User: The target is bacterial S-adenosylmethionine decarboxylase proenzyme, and the binder is a 77-residue helical minibinder.

Target sequence: MKTIGRHLIAEYYDCRRETLDEVDTVRQAMVDAAQSIGATVIGESFHQFQPQGVSGTVVIAESHLSVHTWPENGYVAVDIYTCGGLDPRIGFELLRARLGANSCRVQEIVRGLPEEIDADATLTASDVQIISRTAPLQSWVPADLEPKAPQSSRVIAA

Starting binder: GYAGLSLSELRRIFGKMSASELDRLRRELEREVAEVERRIMEAMANGGSEEEIARLKDELMGVAIQLIMAEIVRQLQ

Backbone model:
Amino acid sequence: MKTIGRHLIAEYYDCRRETLDEVDTVRQAMVDAAQSIGATVIGESFHQFQPQGVSGTVVIAESHLSVHTWPENGYVAVDIYTCGGLDPRIGFELLRARLGANSCRVQEIVRGLPEEIDADATLTASDVQIISRTAPLQSWVPADLEPKAPQSSRVIAA
Amino acid sequence: GYAGLSLSELRRIFGKMSASELDRLRRELEREVAEVERRIMEAMANGGSEEEIARLKDELMGVAIQLIMAEIVRQLQ
């Protein structure tokens, strides 16, 4: 079994504010996103906060999805971590639509690289890339996976 | 608390607890969440600074992550 996983770190901006403060709506969107990816949901917990805001996590057999909302800013932070060849970008797009985000920023990090797991492998600083939070970088995922990122984002060659 | 720990670390630590230990922890975390929420509402009502309110929201997030994972681990038992 390969150990490679895909981890999306997503920022959703200018979302529908009332949606962000409805725990049942956020929970259902996150569970639906996990299911749209083809993941098996094994547990979830979501909490509505005072004065506003929702946080939650969906645990899947392969990893997890987590969310935090700031209704007062129209902002949502999501991470989607999948393994086993699942494509987390499917869940990213479903959430974009459900939350009504007018813009977003997303990064994809590949996890479980064989050379990091191989006891004979040596990692150097050049094997680690720091991805800027202000601009998307082209992911090193396989070339047949183009980022769904907005066209306003800079594309960085692999 | 267990502030600052990743979800996988929280899952590992909480996964070693008994159901009764987890139930006690969840109740304790629920009280902590409620207390931080009360402090946020008081700060807002009393004209607290944006910096103070932001700090309290950060504290709330830290406690909430613990509560969320404790609930999930309990569900898995």
């Amino acid at each position: 079994m390969k150990t490679i996983g895909r981890h999306l770190i997503a920022e959703y901006y200018d979302c529908r504010r009332e949606t962000l403060d409805e725990v049942d709506t956020v929970r259902q969107a996150m569970v639906d996103a996990a299911q749209s990816i083809g993941a098996t949901v094994i547990g979830e917990s979501f909490h509505q906060f005072q004065p506003q805001g929702v946080s939650g996590t969906v645990v899947i057999a392969e990893s997890h999805l987590s969310v935090h909302t700031w209704p007062e800013n129209g902002y949502v932070a999501v991470d989607i971590y999948t393994c086993g060849g699942l494509d987390p970008r499917i869940g990213f797009e479903l959430l974009r639509a459900r939350l009504g985000a007018n813009s977003c920023r997303v990064q994809e990090i590949v996890r479980g690289l064989p050379e990091e797991i191989d006891a004979d492998a040596t990692l150097t600083a050049s094997d680690v890339q720091i991805i800027s939070r202000t601009a998307p970088l082209q992911s090193w995922v396989p070339a047949d996976l183009e980022p769904k990122a907005p066209q306003s984002s800079r594309v960085i060659a692999a | 608390g267990y502030a600052g720990l990743s979800l996988s670390e929280l899952r590992r630590i909480f996964g070693k607890m008994s159901a009764s230990e987890l139930d006690r922890l969840r109740r304790e975390l629920e009280r902590e969440v409620a207390e931080v929420e009360r402090r946020i509402m008081e700060a807002m009502a009393n004209g607290g600074s944006e910096e103070e309110i932001a700090r309290l929201k950060d504290e709330l997030m830290g406690v909430a992550i613990q509560l969320i994972m404790a609930e999930i681990v309990r569900q898995l038992q």

Where does the binder sit?

Advisor: It lies across the target's strands, from I42 and V59 over to H68 and W70, and against a loop carrying F49, Q50 and P51. Binder helix 3 covers the strands, while helix 2 meets the loop. All structures and binding outcomes here come from computation, not experiment.

User: The starting binder is our working design, and the first step is M61R, in helix 3, where methionine rests against target H68 and W70. Does it make the association less stable?

Advisor: No, the predicted association becomes far more stable, and M61R enters the working design. Arginine keeps both ring contacts and adds a hydrogen bond to the target's T69 backbone. Its long stem probably stands in for methionine while its tip reaches a polar partner.

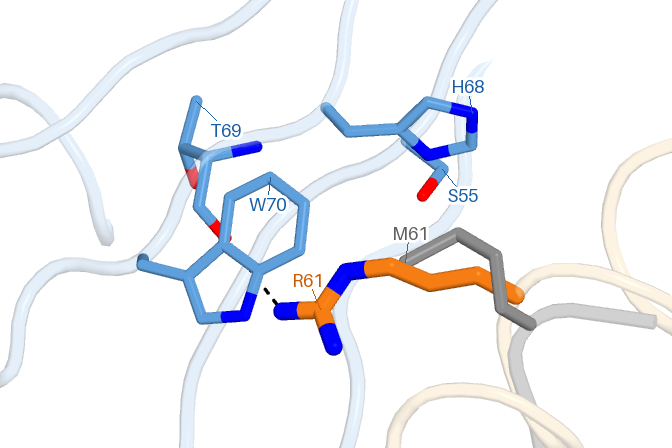
M61R beside target S55, H68, T69 and W70, with the old side chain gray, the new one orange and target residues blue. Here and below, any dashes link polar atoms that lie close in one sampled model; the text counts only contacts that most of the models share.

User: Binder L76, at the end of helix 3, touches target I42. Would swapping to L76A improve our hit?

Advisor: No, it is a large predicted setback. Alanine loses I42, and binder Q75 loses its hydrogen bond to the target's E44 backbone. A methyl group seems too short to anchor this end.

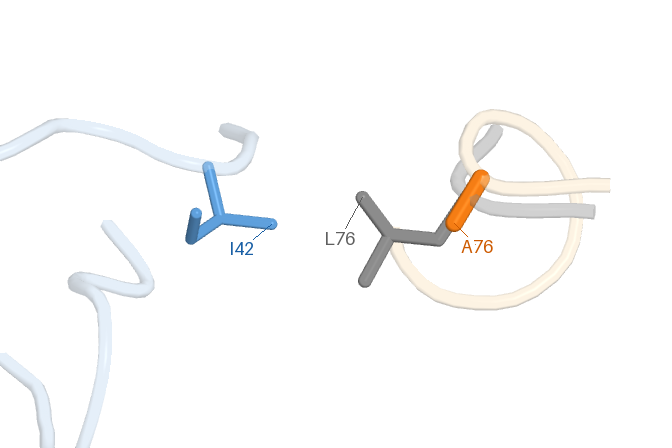
L76A beside target I42.

User: Compared with the working design, does L76H, replacing that same leucine against I42, improve binding?

Advisor: No, predicted binding declines sharply. Histidine touches target I42 and hydrogen-bonds to its backbone, but binder Q75 again loses its bond. A polar ring may fit here less well than an aliphatic side chain.

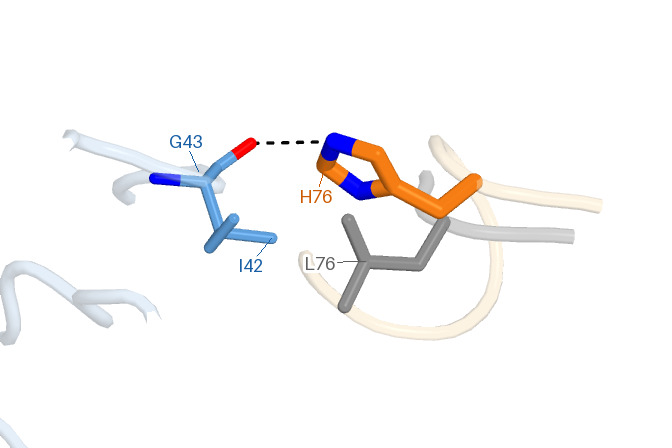
L76H with target I42 and G43.

User: Binder I40, in helix 2, leans on target P51. Does I40E destabilize the association?

Advisor: Yes, the modelled association is far less stable, with no reliable placement of the binder. Proline's nonpolar ring probably offers nothing to repay the cost of stripping water from a carboxylate.

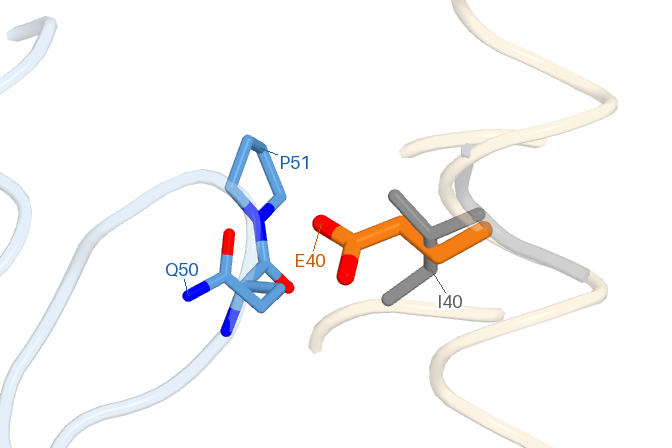
I40E overlaid on the earlier pose, near target Q50 and P51.

User: Binder I72, in helix 3, nestles among target G43, E44, S45, T57 and V59. Would I72L be an improvement?

Advisor: No, a major setback is predicted. Leucine touches the same residues, so the contacts don't explain it. Isoleucine's branching near the backbone may match this surface more closely.

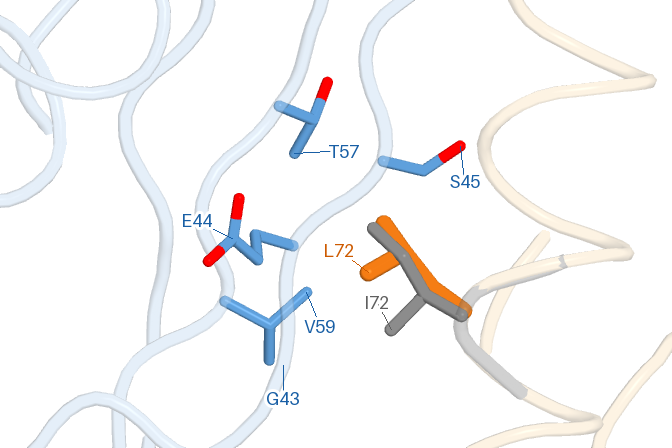
I72L among target G43, E44, S45, T57 and V59.

User: Binder M41, in helix 2, touches target P51, while R61 engages target H68, T69 and W70. Does M41R+R61H improve binding?

Advisor: No, computed binding falls steeply, and the pose is uncertain. Either substitution could disturb its own patch, and this step cannot separate them.

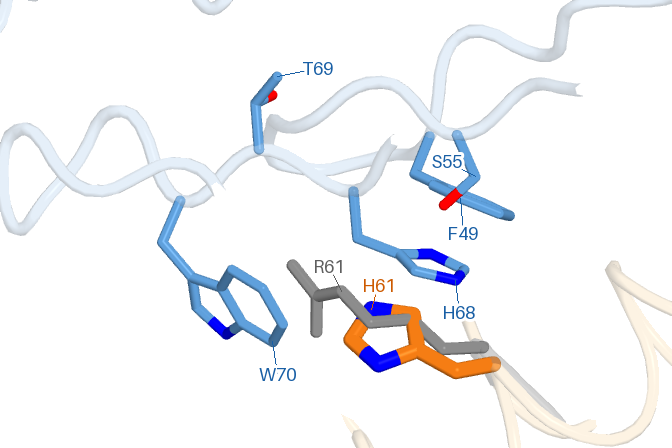
R61H with target F49, S55, H68, T69 and W70.

User: Binder E37, in helix 2, touches target Q50 and hydrogen-bonds to its backbone. I68, in helix 3, covers target S45, S55, G56 and T57. Does E37G+I68V make the complex less stable?

Advisor: Yes, much less stable in the prediction, and the binder sits differently. V68 now meets target I42, G43, E44 and V59, while G37 only grazes target F49, S55 and H68. Shrinking both side chains may remove what holds the helices in register.

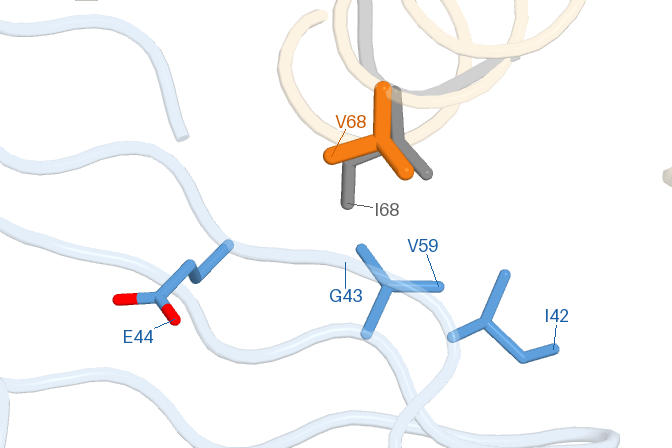
I68V near target I42, G43, E44 and V59, with the old binder overlaid on the new pose.

User: Back at binder I72, on the patch around target T57 and V59, would switching to I72R improve our hit?

Advisor: No, it is a severe predicted setback, leaving no dependable pose. Together with the leucine result, this suggests a need for a compact nonpolar side chain of a particular shape.

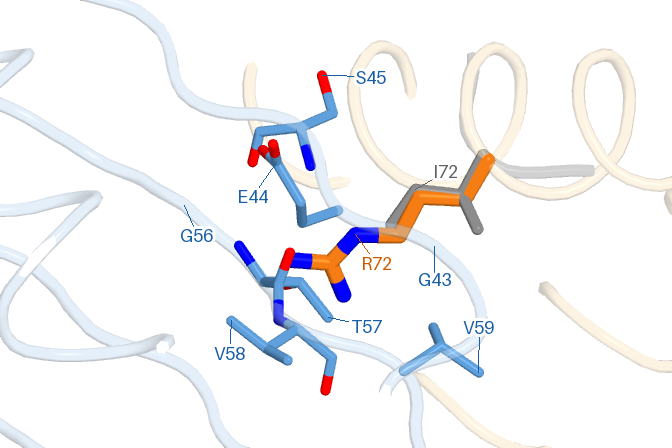
I72R overlaid on the earlier pose, near target G43, E44, S45, T57 and V59.

User: Binder I68 lies over target S45, S55, G56 and T57. Does I68K bind better than the working design?

Advisor: No, expected binding is far weaker, and the binder has no clear placement. Target G56 has no side chain, so the helix can approach closely, probably leaving little room or water for a charged lysine.

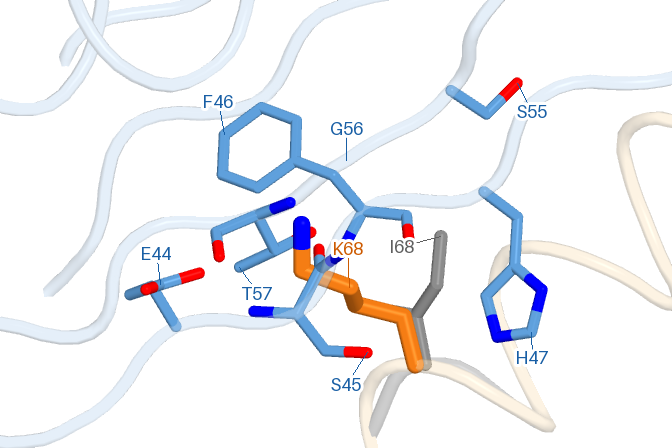
I68K overlaid on the earlier pose, near target S45, H47, S55, G56 and T57.

User: Binder D58, in helix 3, makes no lasting target contact. Does D58W make the association less stable?

Advisor: No, it becomes more stable in the model, and D58W is carried forward. The tryptophan settles against target W70, plausibly extending the interface with aromatic packing. Elsewhere, binder R11 gains a hydrogen bond to the target's I60 backbone, while binder V33 leaves target F49.

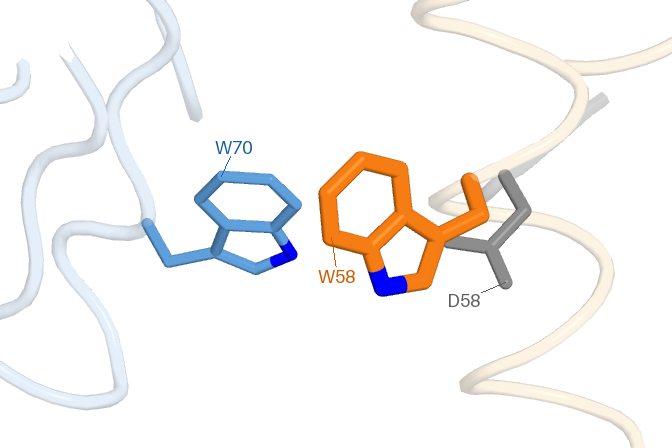
D58W beside target W70.

User: Binder L7, in helix 1, touches target H64. Would adopting L7P improve our hit?

Advisor: Yes, an improvement is predicted, so L7P joins the working design. Proline still touches H64, binder M69 picks up target T57, and R11's bond to target I60 disappears. The contacts give no clear cause, though proline may steady the start of the helix.

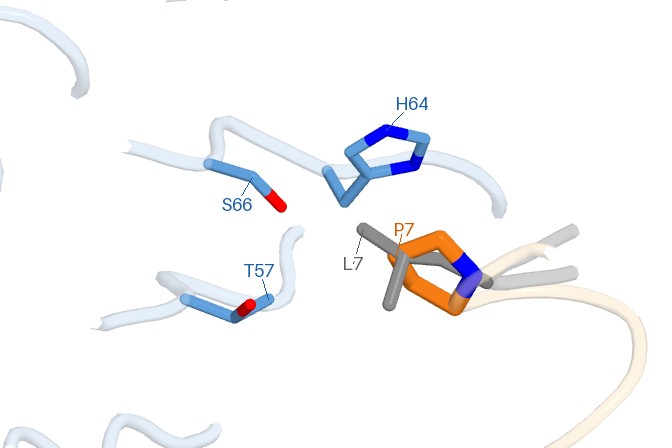
L7P with target T57, H64 and S66.

User: Binder R11, in helix 1, now touches target V59 and hydrogen-bonds to the A61 backbone, while binder E37 holds target Q50. Does R11Y+E37Y improve binding?

Advisor: No, predicted binding drops greatly, with no trustworthy pose. Bulky rings may be unable to reproduce those backbone hydrogen bonds, but neither substitution can be blamed individually.

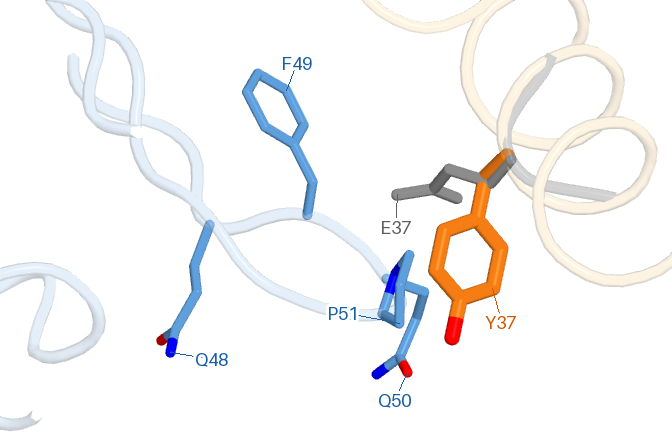
E37Y overlaid on the earlier pose, near target Q48, F49, Q50 and P51.

User: Binder L67, in helix 3, rests on target H47. Does L67T destabilize the complex?

Advisor: Yes, the computed association is less stable. Threonine makes no lasting target contact, and binder M69 loses touch with target V59. A small polar residue probably covers less surface, and threonine also favors helices less than leucine does.

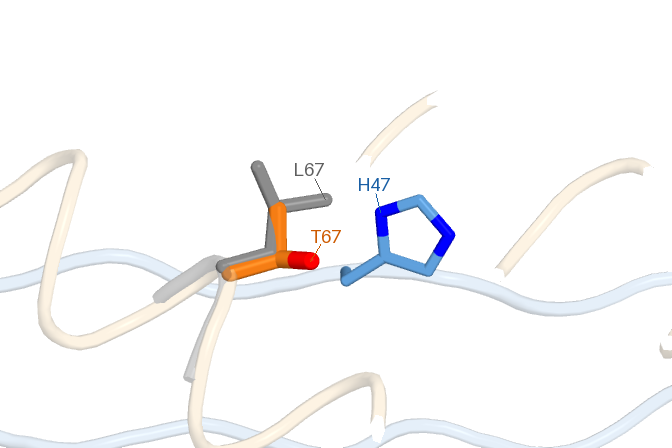
L67T beside target H47.

User: Would L76V, changing the binder leucine that meets target I42, give us a better hit?

Advisor: No, it is predicted to be a lateral change, so leucine stays. Valine keeps the I42 contact, and binder R11 regains its bond to target I60. Given the alanine and histidine results, a branched aliphatic group seems to be what counts.

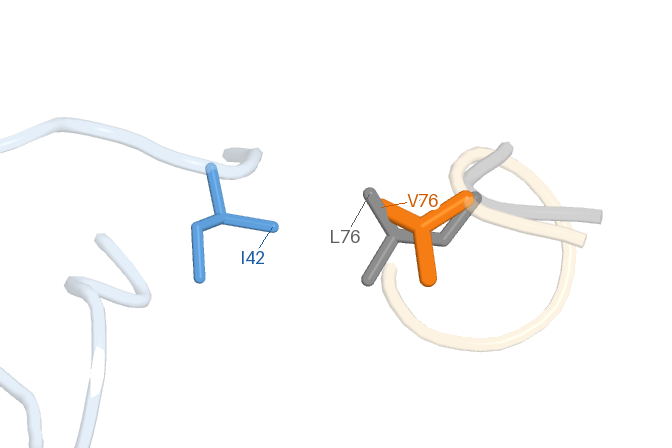
L76V beside target I42.

User: Binder R61 lies against target H68 and W70 and bonds to the T69 backbone. Does R61H alone improve binding?

Advisor: No, modelled binding declines sharply. Histidine keeps the ring contacts and hydrogen-bonds to target S55 and H68, but misses T69. Methionine also lacks that bond, so arginine's reach likely matters. R61H could thus account for the M41R+R61H result, although the working design has since changed.

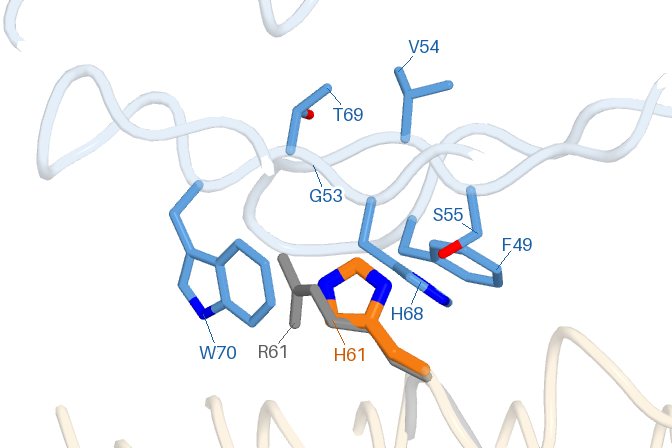
R61H among target F49, S55, H68, T69 and W70.

User: Does L67F, replacing the binder leucine on target H47, make the association less stable?

Advisor: No, predicted stability is about the same, and leucine is retained. Phenylalanine only brushes H47, while binder S8 and R11 gain hydrogen bonds to target H64 and the I60 backbone, respectively. Those gains may compensate, or nonpolar bulk may matter more here than close contact with H47.

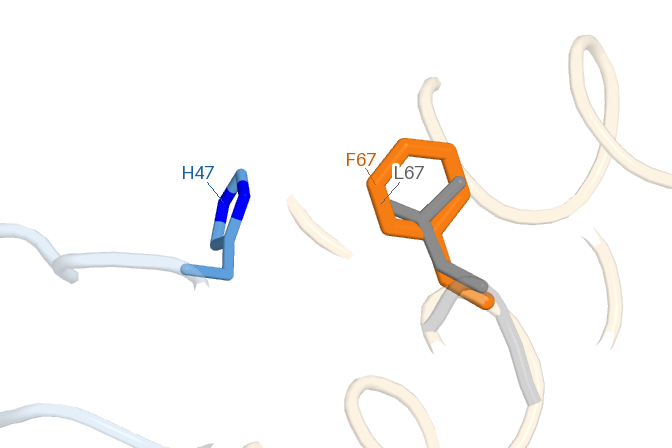
L67F beside target H47.

User: In helix 3, binder A64 touches target F49, and binder E71 hydrogen-bonds to target S45 and H47. Would moving to A64L+E71R be an improvement?

Advisor: No, the prediction is a large setback without a well-defined pose. Leucine might crowd F49, and the charge reversal might break the hydrogen bonds, but their separate effects are unknown.

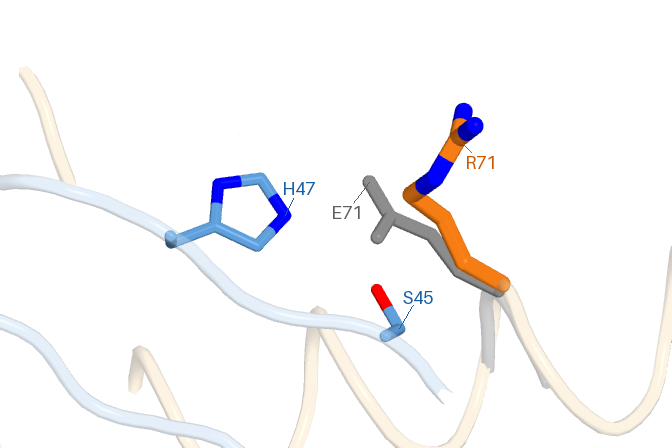
E71R overlaid on the earlier pose, near target S45 and H47.

User: Binder G15, in helix 1, has no persistent target contact, and I65, in helix 3, touches target H68. Does G15K+I65D improve binding?

Advisor: Yes, predicted binding improves, and both substitutions are kept. D65 hydrogen-bonds to H68, while K15 finds no regular partner. Binder V33 regains target F49, and binder M69 loses target T57. Aspartate may complement histidine's polar ring, and lysine may make a firmer helix than glycine, so neither gets sole credit.

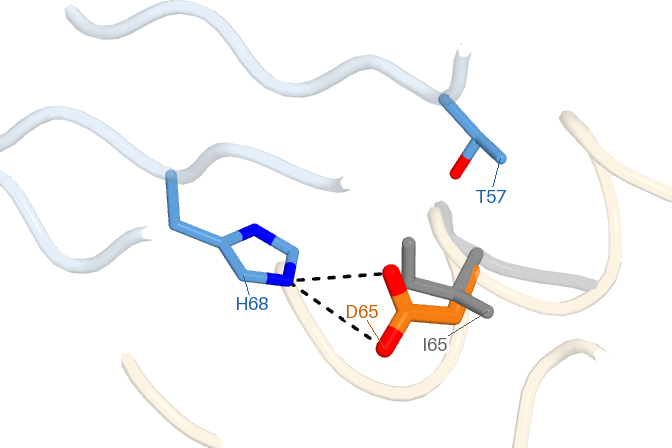
I65D with target T57 and H68.

User: Binder E37 bonds to the target's Q50 backbone, and binder M41 now just skims target P51. Does E37V+M41F make the association less stable?

Advisor: Yes, it is predicted to be far less stable, with no convincing pose. Valine's side chain cannot hydrogen-bond, and phenylalanine may crowd the loop. Every variant replacing E37 fares badly, but each also carries another substitution.

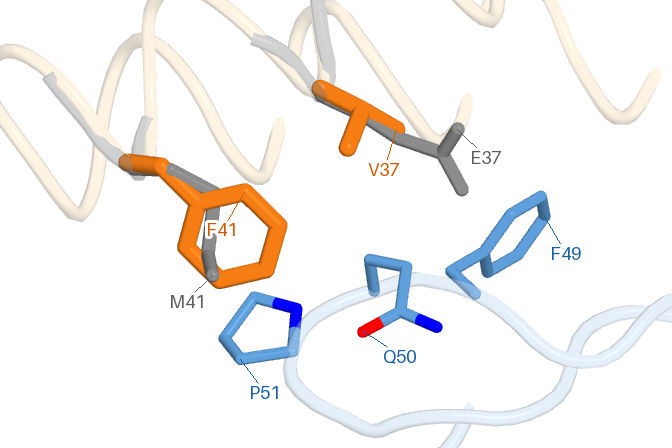
E37V+M41F overlaid on the earlier pose, near target F49, Q50 and P51.

User: Which design ranks highest overall?

Advisor: The one carrying L7P+G15K+D58W+M61R+I65D, which is predicted to bind far better than the start and has a confidently modelled interface.

Its sequence: GYAGLSPSELRRIFKKMSASELDRLRRELEREVAEVERRIMEAMANGGSEEEIARLKWELRGVADQLIMAEIVRQLQ

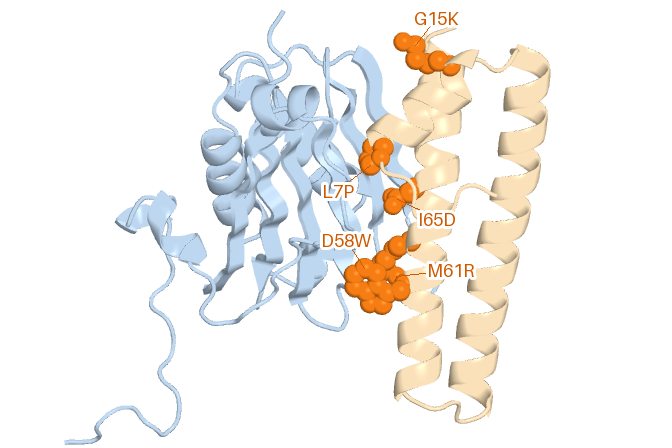
The whole final complex, with the target pale blue, the binder pale orange and side chains that differ from the start as orange spheres.

User: What does this target want from a binder?

Advisor: The predictions favor a helix with closely fitted nonpolar side chains along the strands: binder I68 over target G56 and T57, I72 against target G43 and V59, and leucine or valine at 76 on target I42. Leucine or phenylalanine serves at binder position 67.

Around target H68 and W70, they favor arginine at binder position 61, reaching the target's T69 backbone, and tryptophan at 58. Binder D65 is favored in combination with K15, and proline suits position 7.

At the loop, the best design keeps binder I40 on target P51, A64 on target F49 and E37 bonded to target Q50, while binder E71 pairs with target S45 and H47 on the strands. Support for E37, A64 and E71 is less direct, since they change only in paired substitutions.

The predictions argue against charge at binder positions 40, 68 and 72, histidine at 61 or 76, alanine at 76 and threonine at 67. Even leucine at 72 is strongly disfavored, so shape appears to matter there as well as hydrophobicity.